# Side-Chain Replacements in a Nanobody Against a LytTR-Family Regulator

## The target and its site

The target was a transcriptional regulator of the LytTR family from *Chitinophaga*; the sequence used may be only one domain of it. LytTR domains are known for binding DNA.

Target sequence: MYEHILDKPILLPHKGNIYKPVILRDIIYAKVDGAYIVIKYVNGSTVPFELSMSRLQEMLPPTHFCRISRNYLVSITHIDFLEKNNHTITISKESLPLSENFRKEFYARYLLPV

The binder was a nanobody, a single antibody domain that makes most of its contacts through three loops, CDR1, CDR2 and CDR3.

Starting binder sequence: QVQLVESGGGLVQAGGSLRLSCAASGYTSSIFQMGWFRQAPGKEREGVAAMFLARGNTLYADSVKGRFTISRDKGKNTVYLQMDSLKPEDTATYYCAALVAPGGGLPEVHWGQGTQVTVSS

This is the structural model for those sequences.
């Protein structure tokens, strides 16, 4: 049951009245890009959506998706590396900063202290 | 309420193997991570291994990498710790832990009662 939490689709506003389904397991991260959110998928593609980061965060399970900065929300199980000394997350071959204000909540998603 | 029951502890000779089991029951919220901690007499409790249940990603303490393996049964709320190449310094009480997300606030850790592992020289 709990192993299927990422198989659930959500319906997100893409453009005008057009909505696109997004499967949670396919999300690598979401990035703020002006007035839009750009979602990067496991297949490498990116798609813009017309919603705020705050609204997207409300729709995603907080156990598996966490803000790491003002501009990024990441899928925790897709993180490749965490460099604790540099506060840097490597995900999908990209290096992203884990901003100070987001560190406590980010680390709370891990059972083992890192 | 989440209830965790460990089993599989015991006495084993150095170089031997042991397999711990942890069965979870009673939970209605999302358990999203399960793992193992250990505590030797006079020492602080330390993390050993953990698994994110949705994708099966694993994390290990450096002291057990290559010797211990965390795994699970699909469709069951049971995780295992396979302990190979055991050393006397692995002697400890081993605790199962589950990380549970309540409807709001920070995740909560739930603990089992512990099972004793003793490795003789």

Residues are numbered sequentially along each chain, not by an antibody scheme. All the structures and outcomes described here were computed, and none was measured in a laboratory.

The site combined the target's first residues (Met1 to Leu6), a loop at Thr63 and His64, the stretch from Ile76 to Asp80, and the tail from Lys104 to Val114. Much of the tail was nonpolar, but its backbone also offered hydrogen-bonding groups.

In the starting model, binder Phe32 and Gln33 (CDR1) and Leu99 (CDR3) met the target's tail. Binder Phe52 and Arg55 (CDR2) covered the stretch around Thr77, and binder Arg72 formed a salt bridge with target Glu3. Each step below was compared with the baseline, the best design so far, and a replacement was carried forward only if it was predicted to improve on it.

## Step 1: Gly35Phe, Ala50His and Leu99Ile

This step combined Gly35Phe in CDR1, Ala50His in CDR2 and Leu99Ile in CDR3. Together they were expected to reduce affinity greatly, so the baseline stayed as it was. Ala50 had packed against target Leu111 and Leu112, and Leu99 against Arg109, Tyr110 and Leu111; Gly35 had made only slight contact with Leu111. The new model placed none of the three reliably. Crowding by the bulkier phenylalanine and histidine is a plausible inference, but no single replacement can be blamed.

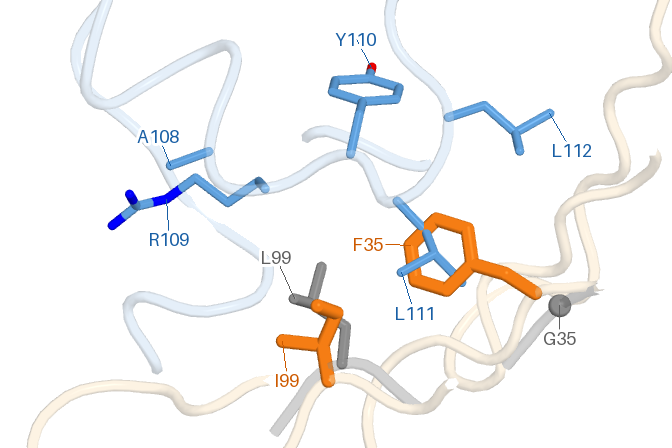
Close-up of Leu99Ile and Gly35Phe laid onto the earlier design's pose, old side chains gray, new ones orange, and target residues Ala108, Arg109, Tyr110, Leu111 and Leu112 blue. Here and below, any dashes link polar atoms that lie close in one sampled model; some don't hold up in repeat predictions, and the text doesn't count them.

## Step 2: Leu99Lys

Here Leu99Lys was made alone in CDR3. The modelled interface deteriorated sharply, and the replacement was dropped. Leu99 had rested on target Arg109, Tyr110 and Leu111, whereas the lysine had no dependable position in the model. The likely reason is that a charged side chain could not stand in for leucine's nonpolar packing in this particular background.

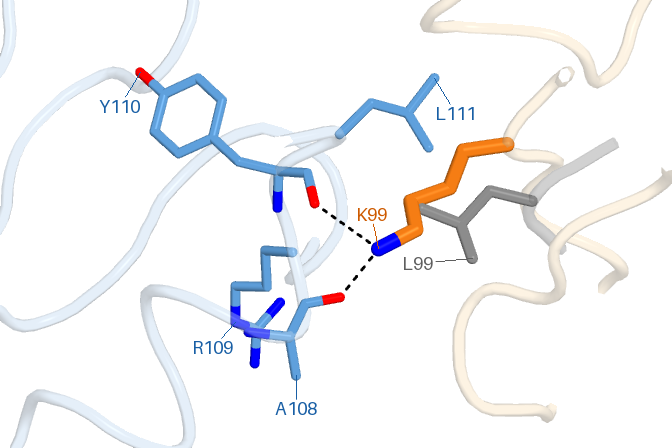
Close-up of Leu99Lys with target residues Ala108, Arg109, Tyr110 and Leu111.

## Step 3: Phe32Tyr, Leu99Lys and Val109Gln

Leu99Lys was made again, now with Phe32Tyr in CDR1 and Val109Gln in CDR3. This trio was expected to be a stronger binder, and all three replacements entered the baseline. Tyr32 kept the packing on target Thr63 and His64, added Tyr2, and formed a side-chain hydrogen bond to the backbone of Arg109. Lys99 kept only Leu111 of its predecessor's contacts, and Gln109 packed on Leu111 as Val109 had. Nearby, binder Leu53 shifted from target Tyr2 to Met1.

Since the same lysine had failed alone, one or both partners must have changed its prospects in the model. Tyrosine's added polar group is a reasonable candidate, but the step does not separate it from the glutamine.

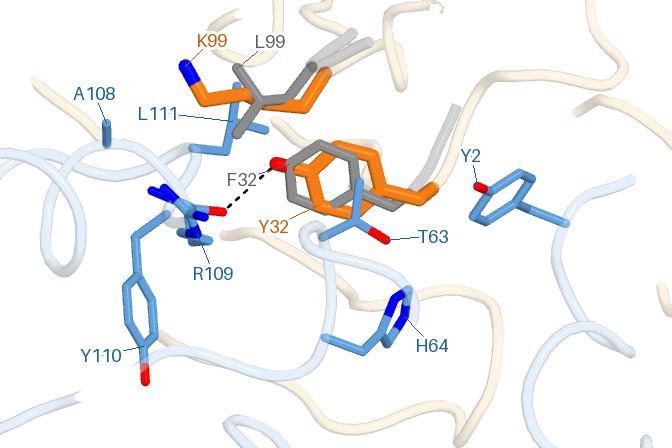
Close-up of Phe32Tyr and Leu99Lys with target residues Tyr2, Thr63, His64, Ala108, Arg109, Tyr110 and Leu111.

## Step 4: Ala54Pro, Ala97Leu and Ala101Ser

Three alanines were replaced: Ala54Pro in CDR2, and Ala97Leu and Ala101Ser in CDR3. The set was much less likely to bind, by the model, and the baseline was kept. Ala54 had packed on target Glu3, Leu6 and His64, and Ala97 on Leu111, while Ala101 only grazed Tyr2 and Thr63. No trustworthy placement remained for any of them. Added bulk at 54 and 97 may have crowded the interface, though the step cannot say which replacement mattered.

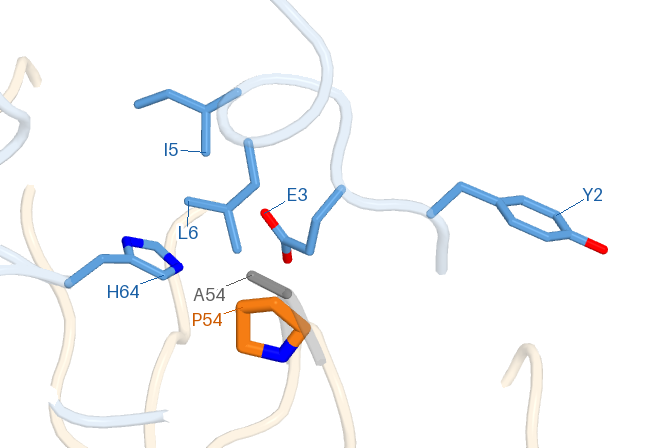
Close-up of Ala54Pro with target residues Tyr2, Glu3, Ile5, Leu6 and His64.

## Step 5: Lys99Pro

Position 99 was revisited with Lys99Pro alone. The modelled interaction got far weaker, so lysine stayed in the baseline. Lys99 had packed on target Leu111; the proline could not be placed with confidence. Proline is much shorter than lysine, and that lost reach is the simplest inference.

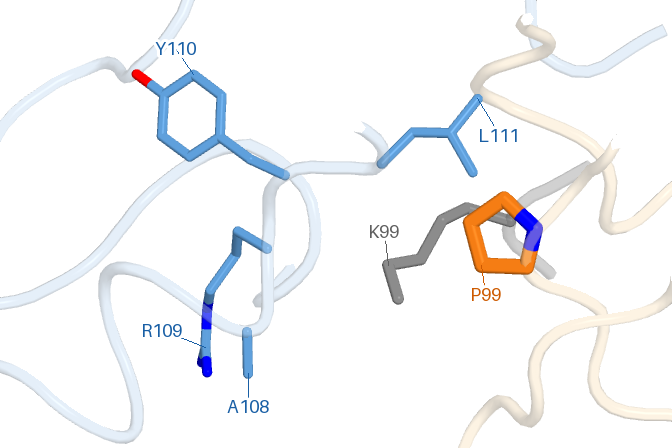
Close-up of Lys99Pro laid onto the earlier design's pose, with target residues Ala108, Arg109, Tyr110 and Leu111.

## Step 6: Phe52Ile, Leu53Val and Arg55Lys

Three CDR2 residues changed together: Phe52Ile, Leu53Val and Arg55Lys. The result was expected to be a much weaker binder, and none was carried forward. Phe52 had packed on target Ile76, Thr77 and Tyr110, and Leu53 on Met1. Arg55 had touched Leu6, Thr77 and His78, with a side-chain hydrogen bond to the backbone of Thr77. The model no longer held these positions reliably. Isoleucine and valine are smaller than the residues they replaced, so lost packing may have contributed, but the three effects cannot be separated.

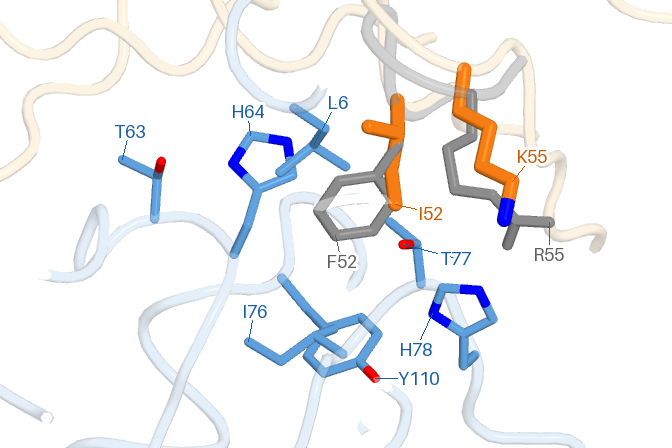
Close-up of Arg55Lys and Phe52Ile laid onto the earlier design's pose, with target residues Leu6, Thr63, His64, Ile76, Thr77, His78 and Tyr110.

## Step 7: Tyr32Arg

The CDR1 tyrosine was tested alone with Tyr32Arg. This was expected to reduce affinity severely, and the baseline kept its tyrosine. Tyr32 had packed on target Tyr2, Thr63 and His64 and hydrogen-bonded to the backbone of Arg109; the arginine found no reliable position. A likely reason is charge: the replacement brought a second positive side chain close to target Arg109.

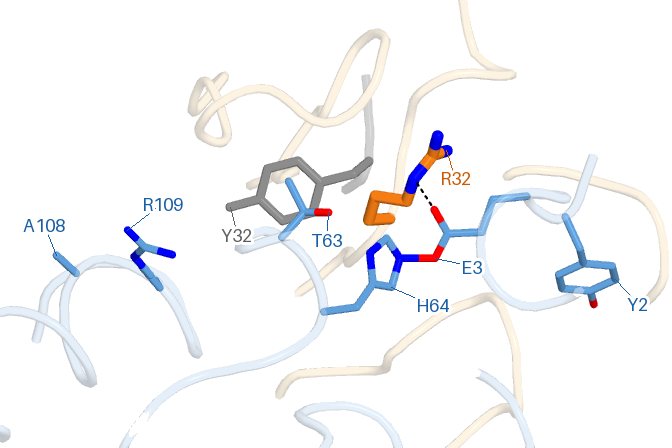
Close-up of Tyr32Arg with target residues Tyr2, Glu3, Thr63, His64, Ala108 and Arg109.

## Step 8: Ala54Leu

Ala54Leu tested a larger nonpolar residue in CDR2. The modelled interface deteriorated badly, and alanine was retained. This time the new side chain could be placed: Leu54 still packed on target Glu3 and Leu6 but lost His64. Around it, binder Leu53 and Asn77 let go of Met1, and Arg55 let go of Leu6. Binder Ser29 and Ala101 gained contacts with Met1 and Thr63, respectively. The pattern suggests that leucine's extra size pushed its neighbours out of place.

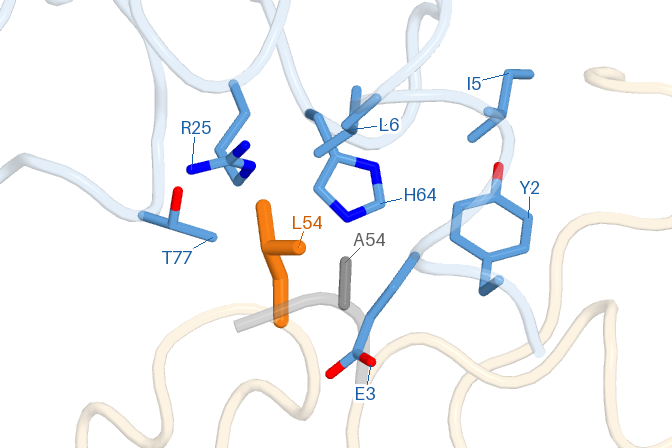
Close-up of Ala54Leu with target residues Tyr2, Glu3, Ile5, Leu6, Arg25, His64 and Thr77.

## Step 9: Leu106His

Leu106His came next, in CDR3. Predicted affinity was essentially unchanged, and the baseline kept leucine. Both side chains made only marginal contact with target Glu105, which probably explains why the swap mattered so little. Binder Tyr32 did lose its hydrogen bond to the backbone of Arg109 in this model, yet the overall prediction did not move.

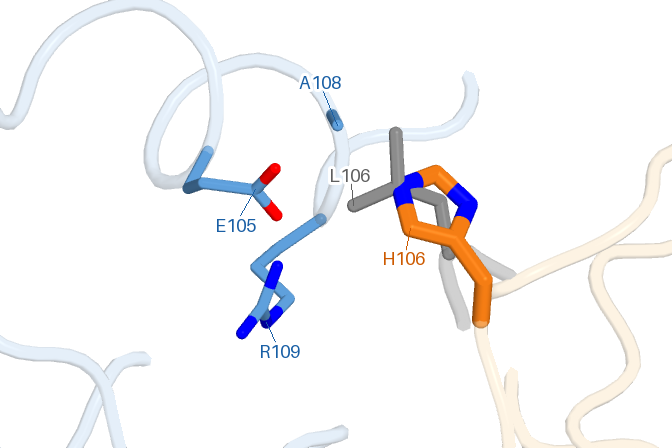
Close-up of Leu106His with target residues Glu105, Ala108 and Arg109.

## Step 10: Arg55Tyr, Ala97Trp and Pro107Phe

This step joined Arg55Tyr in CDR2 to Ala97Trp and Pro107Phe in CDR3. The combination was far less likely to bind, by the model, and was set aside. Arg55 had packed on target Leu6, Thr77 and His78 and hydrogen-bonded to the backbone of Thr77. Ala97 had packed on Leu111, and Pro107 had just reached Ala108. All three replacements lacked a credible placement. Tryptophan is far larger than alanine, so crowding at 97 is possible, but the step does not isolate it.

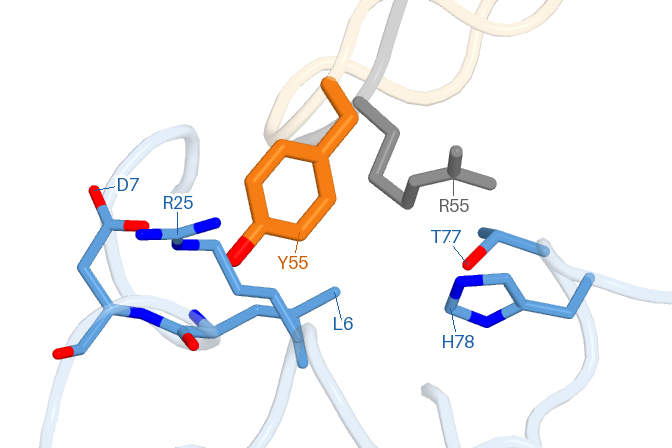
Close-up of Arg55Tyr laid onto the earlier design's pose, with target residues Leu6, Asp7, Arg25, Thr77 and His78.

## Step 11: Met34Val

Met34Val, in CDR1, was made alone. The modelled interface improved, and valine joined the baseline. Residue 34 itself made only slight contact with target Leu111 before and after, so the benefit was probably indirect. Elsewhere, binder Lys99 gained side-chain hydrogen bonds to the backbone of Ala108 and Tyr110, and binder Ile31 packed on Met1. In exchange, Gln33 lost its hydrogen bond to the backbone of Arg109, and Ala50 lost Leu111 and Leu112. Valine's smaller size may have let the neighbours resettle, though the contacts do not prove it.

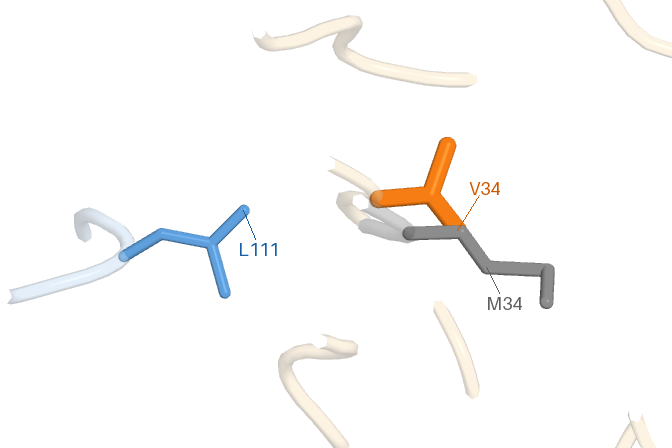
Close-up of Met34Val with target residue Leu111.

## Step 12: Gln109Thr

In CDR3, Gln109Thr shortened a polar side chain. It was expected to be a weaker binder, and glutamine stayed. Gln109 had packed on target Leu111 and Leu112 and hydrogen-bonded to the backbone of Leu112; Thr109 only brushed Leu111. New contacts from binder Tyr32 to Tyr110, and from Ala50 to Leu111 and Pro113, did not make up the difference. Threonine is probably too short to do glutamine's work here.

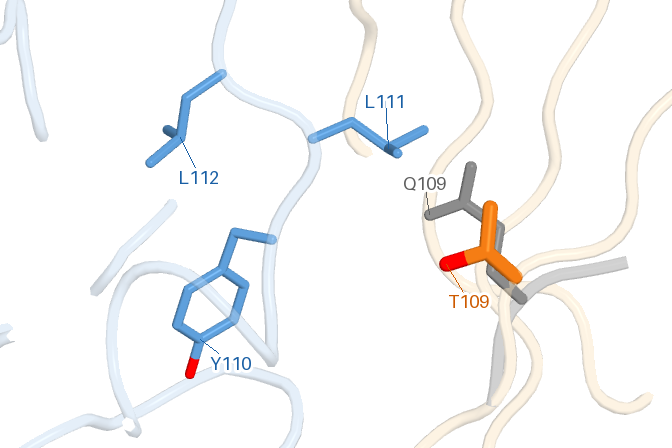
Close-up of Gln109Thr with target residues Tyr110, Leu111 and Leu112.

## Step 13: Leu59Trp

Leu59Trp placed a large aromatic residue in CDR2. The model foresaw no real change in affinity, and leucine was kept. Leu59 had packed on target Tyr110, while Trp59 held no lasting contact with the target. Binder Pro107 gained Arg109 and Ile31 lost Met1. These contacts do not clearly explain the even result, but they suggest that the packing from position 59 counted for little.

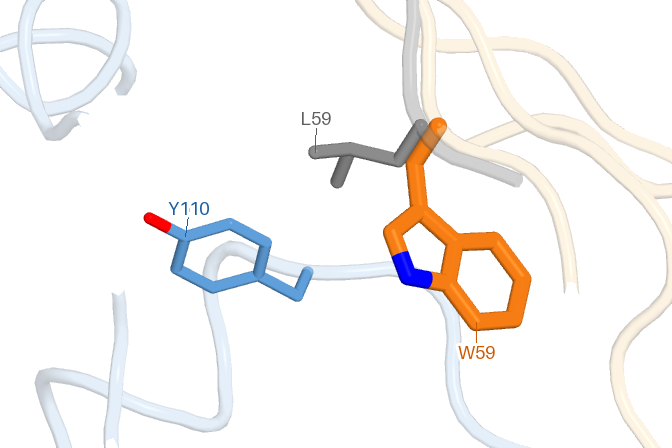
Close-up of Leu59Trp with target residue Tyr110.

## Step 14: Asn57Arg

Asn57Arg was another single replacement in CDR2. It was expected to enhance affinity, and arginine entered the baseline. Asn57 had packed on target Thr77 and hydrogen-bonded to its backbone. Arg57 kept the packing but hydrogen-bonded instead to the backbone of Ile79 and Asp80. Arginine's greater length probably made that reach possible. Binder Ile31 lost its contacts with Met1 and Tyr2, and Leu53 moved from Met1 to Glu3, without cancelling the predicted gain.

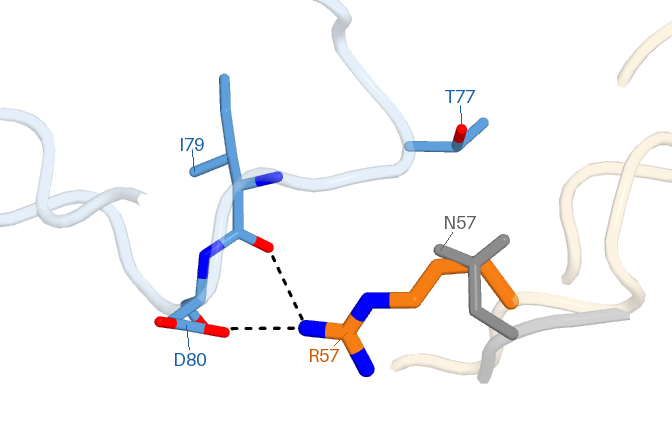
Close-up of Asn57Arg with target residues Thr77, Ile79 and Asp80.

## Step 15: Gln33Met, Arg55Glu and Gln109Ile

Three polar residues changed at once: Gln33Met in CDR1, Arg55Glu in CDR2 and Gln109Ile in CDR3. The modelled interaction got drastically weaker, and the baseline was unchanged. Gln33, Arg55 and Gln109 had hydrogen-bonded to the backbone of target Leu111, Thr77 and Leu112, respectively. None of the new residues was placed dependably. Methionine and isoleucine have nonpolar side chains that cannot replace those bonds, a likely contribution, but the share of each replacement is unknown.

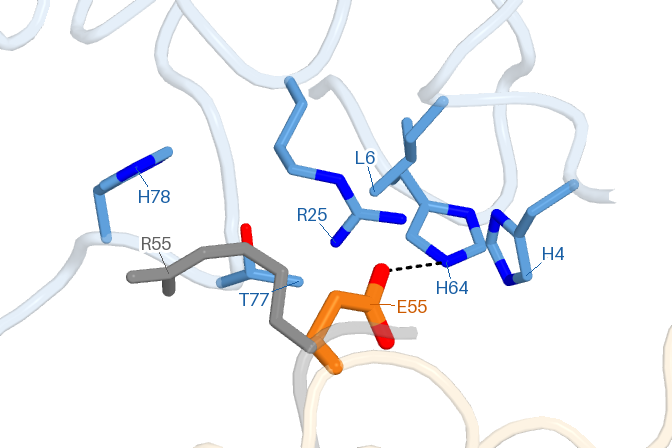
Close-up of Arg55Glu with target residues His4, Leu6, Arg25, His64, Thr77 and His78.

## Step 16: Ser29His

Ser29His changed a residue at the margin of CDR1. Predicted binding stayed level, and serine was kept. Both side chains made only faint contact with target Met1 and Tyr2, so the swap probably had little to act on.

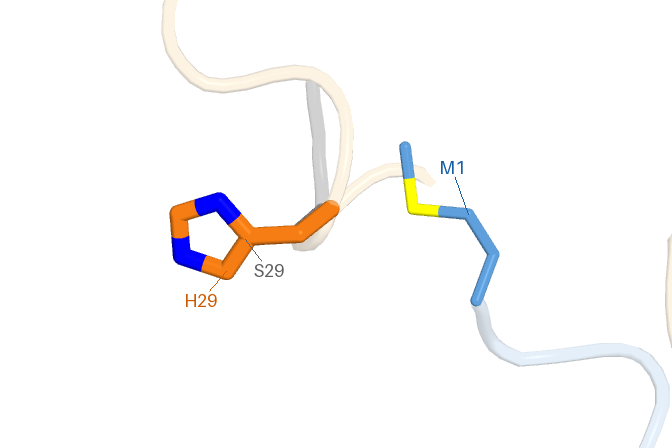
Close-up of Ser29His with target residue Met1.

## The final design

The overall best was the baseline set at step 14. It carried Phe32Tyr, Met34Val, Asn57Arg, Leu99Lys and Val109Gln, and was predicted to bind far better than the start. Confidence in its modelled interface was moderate, and whether it really binds is unknown.

Final binder sequence: QVQLVESGGGLVQAGGSLRLSCAASGYTSSIYQVGWFRQAPGKEREGVAAMFLARGRTLYADSVKGRFTISRDKGKNTVYLQMDSLKPEDTATYYCAAKVAPGGGLPEQHWGQGTQVTVSS

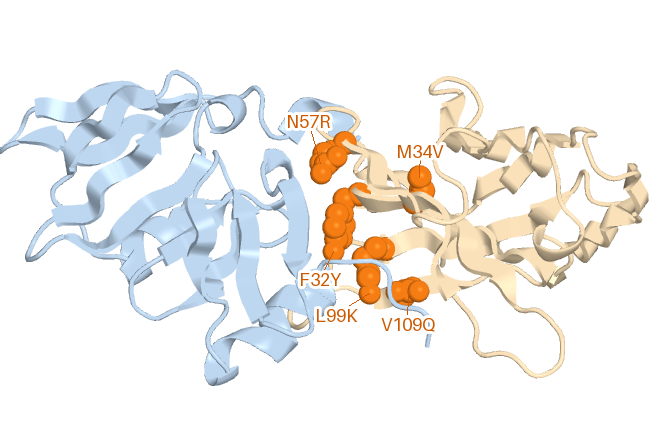
The whole final complex, target pale blue and binder pale orange, with the side chains that differ from the start as orange spheres.

## What this target wants from a binder

The predictions favored a binder that packed against the nonpolar tail while hydrogen-bonding to the target's backbone. At position 32 they favored an aromatic side chain, with tyrosine in the best design and arginine strongly disfavored. At 109 glutamine suited the tail around Leu111 and Leu112, and the shorter threonine did not. At 57 a long arginine reaching Ile79 and Asp80 was preferred to asparagine.

Position 99 depended on its surroundings. Lysine did badly alone in the starting design but was part of a better one beside Tyr32 and Gln109; proline was a poor substitute for it. Valine at 34 helped, apparently through its neighbours.

Position 54 called for a small residue, since leucine was costly even when it kept some contacts. Phe52, Arg55 and Ala97 are best left alone for now: every set that altered them did far worse, although none was tested singly. Positions 29, 59 and 106 tolerated the changes tried, so they offer freedom but, so far, no predicted gain. The salt bridge from binder Arg72 to target Glu3 was present in both the first and final models; it was never tested, and keeping it is the cautious choice.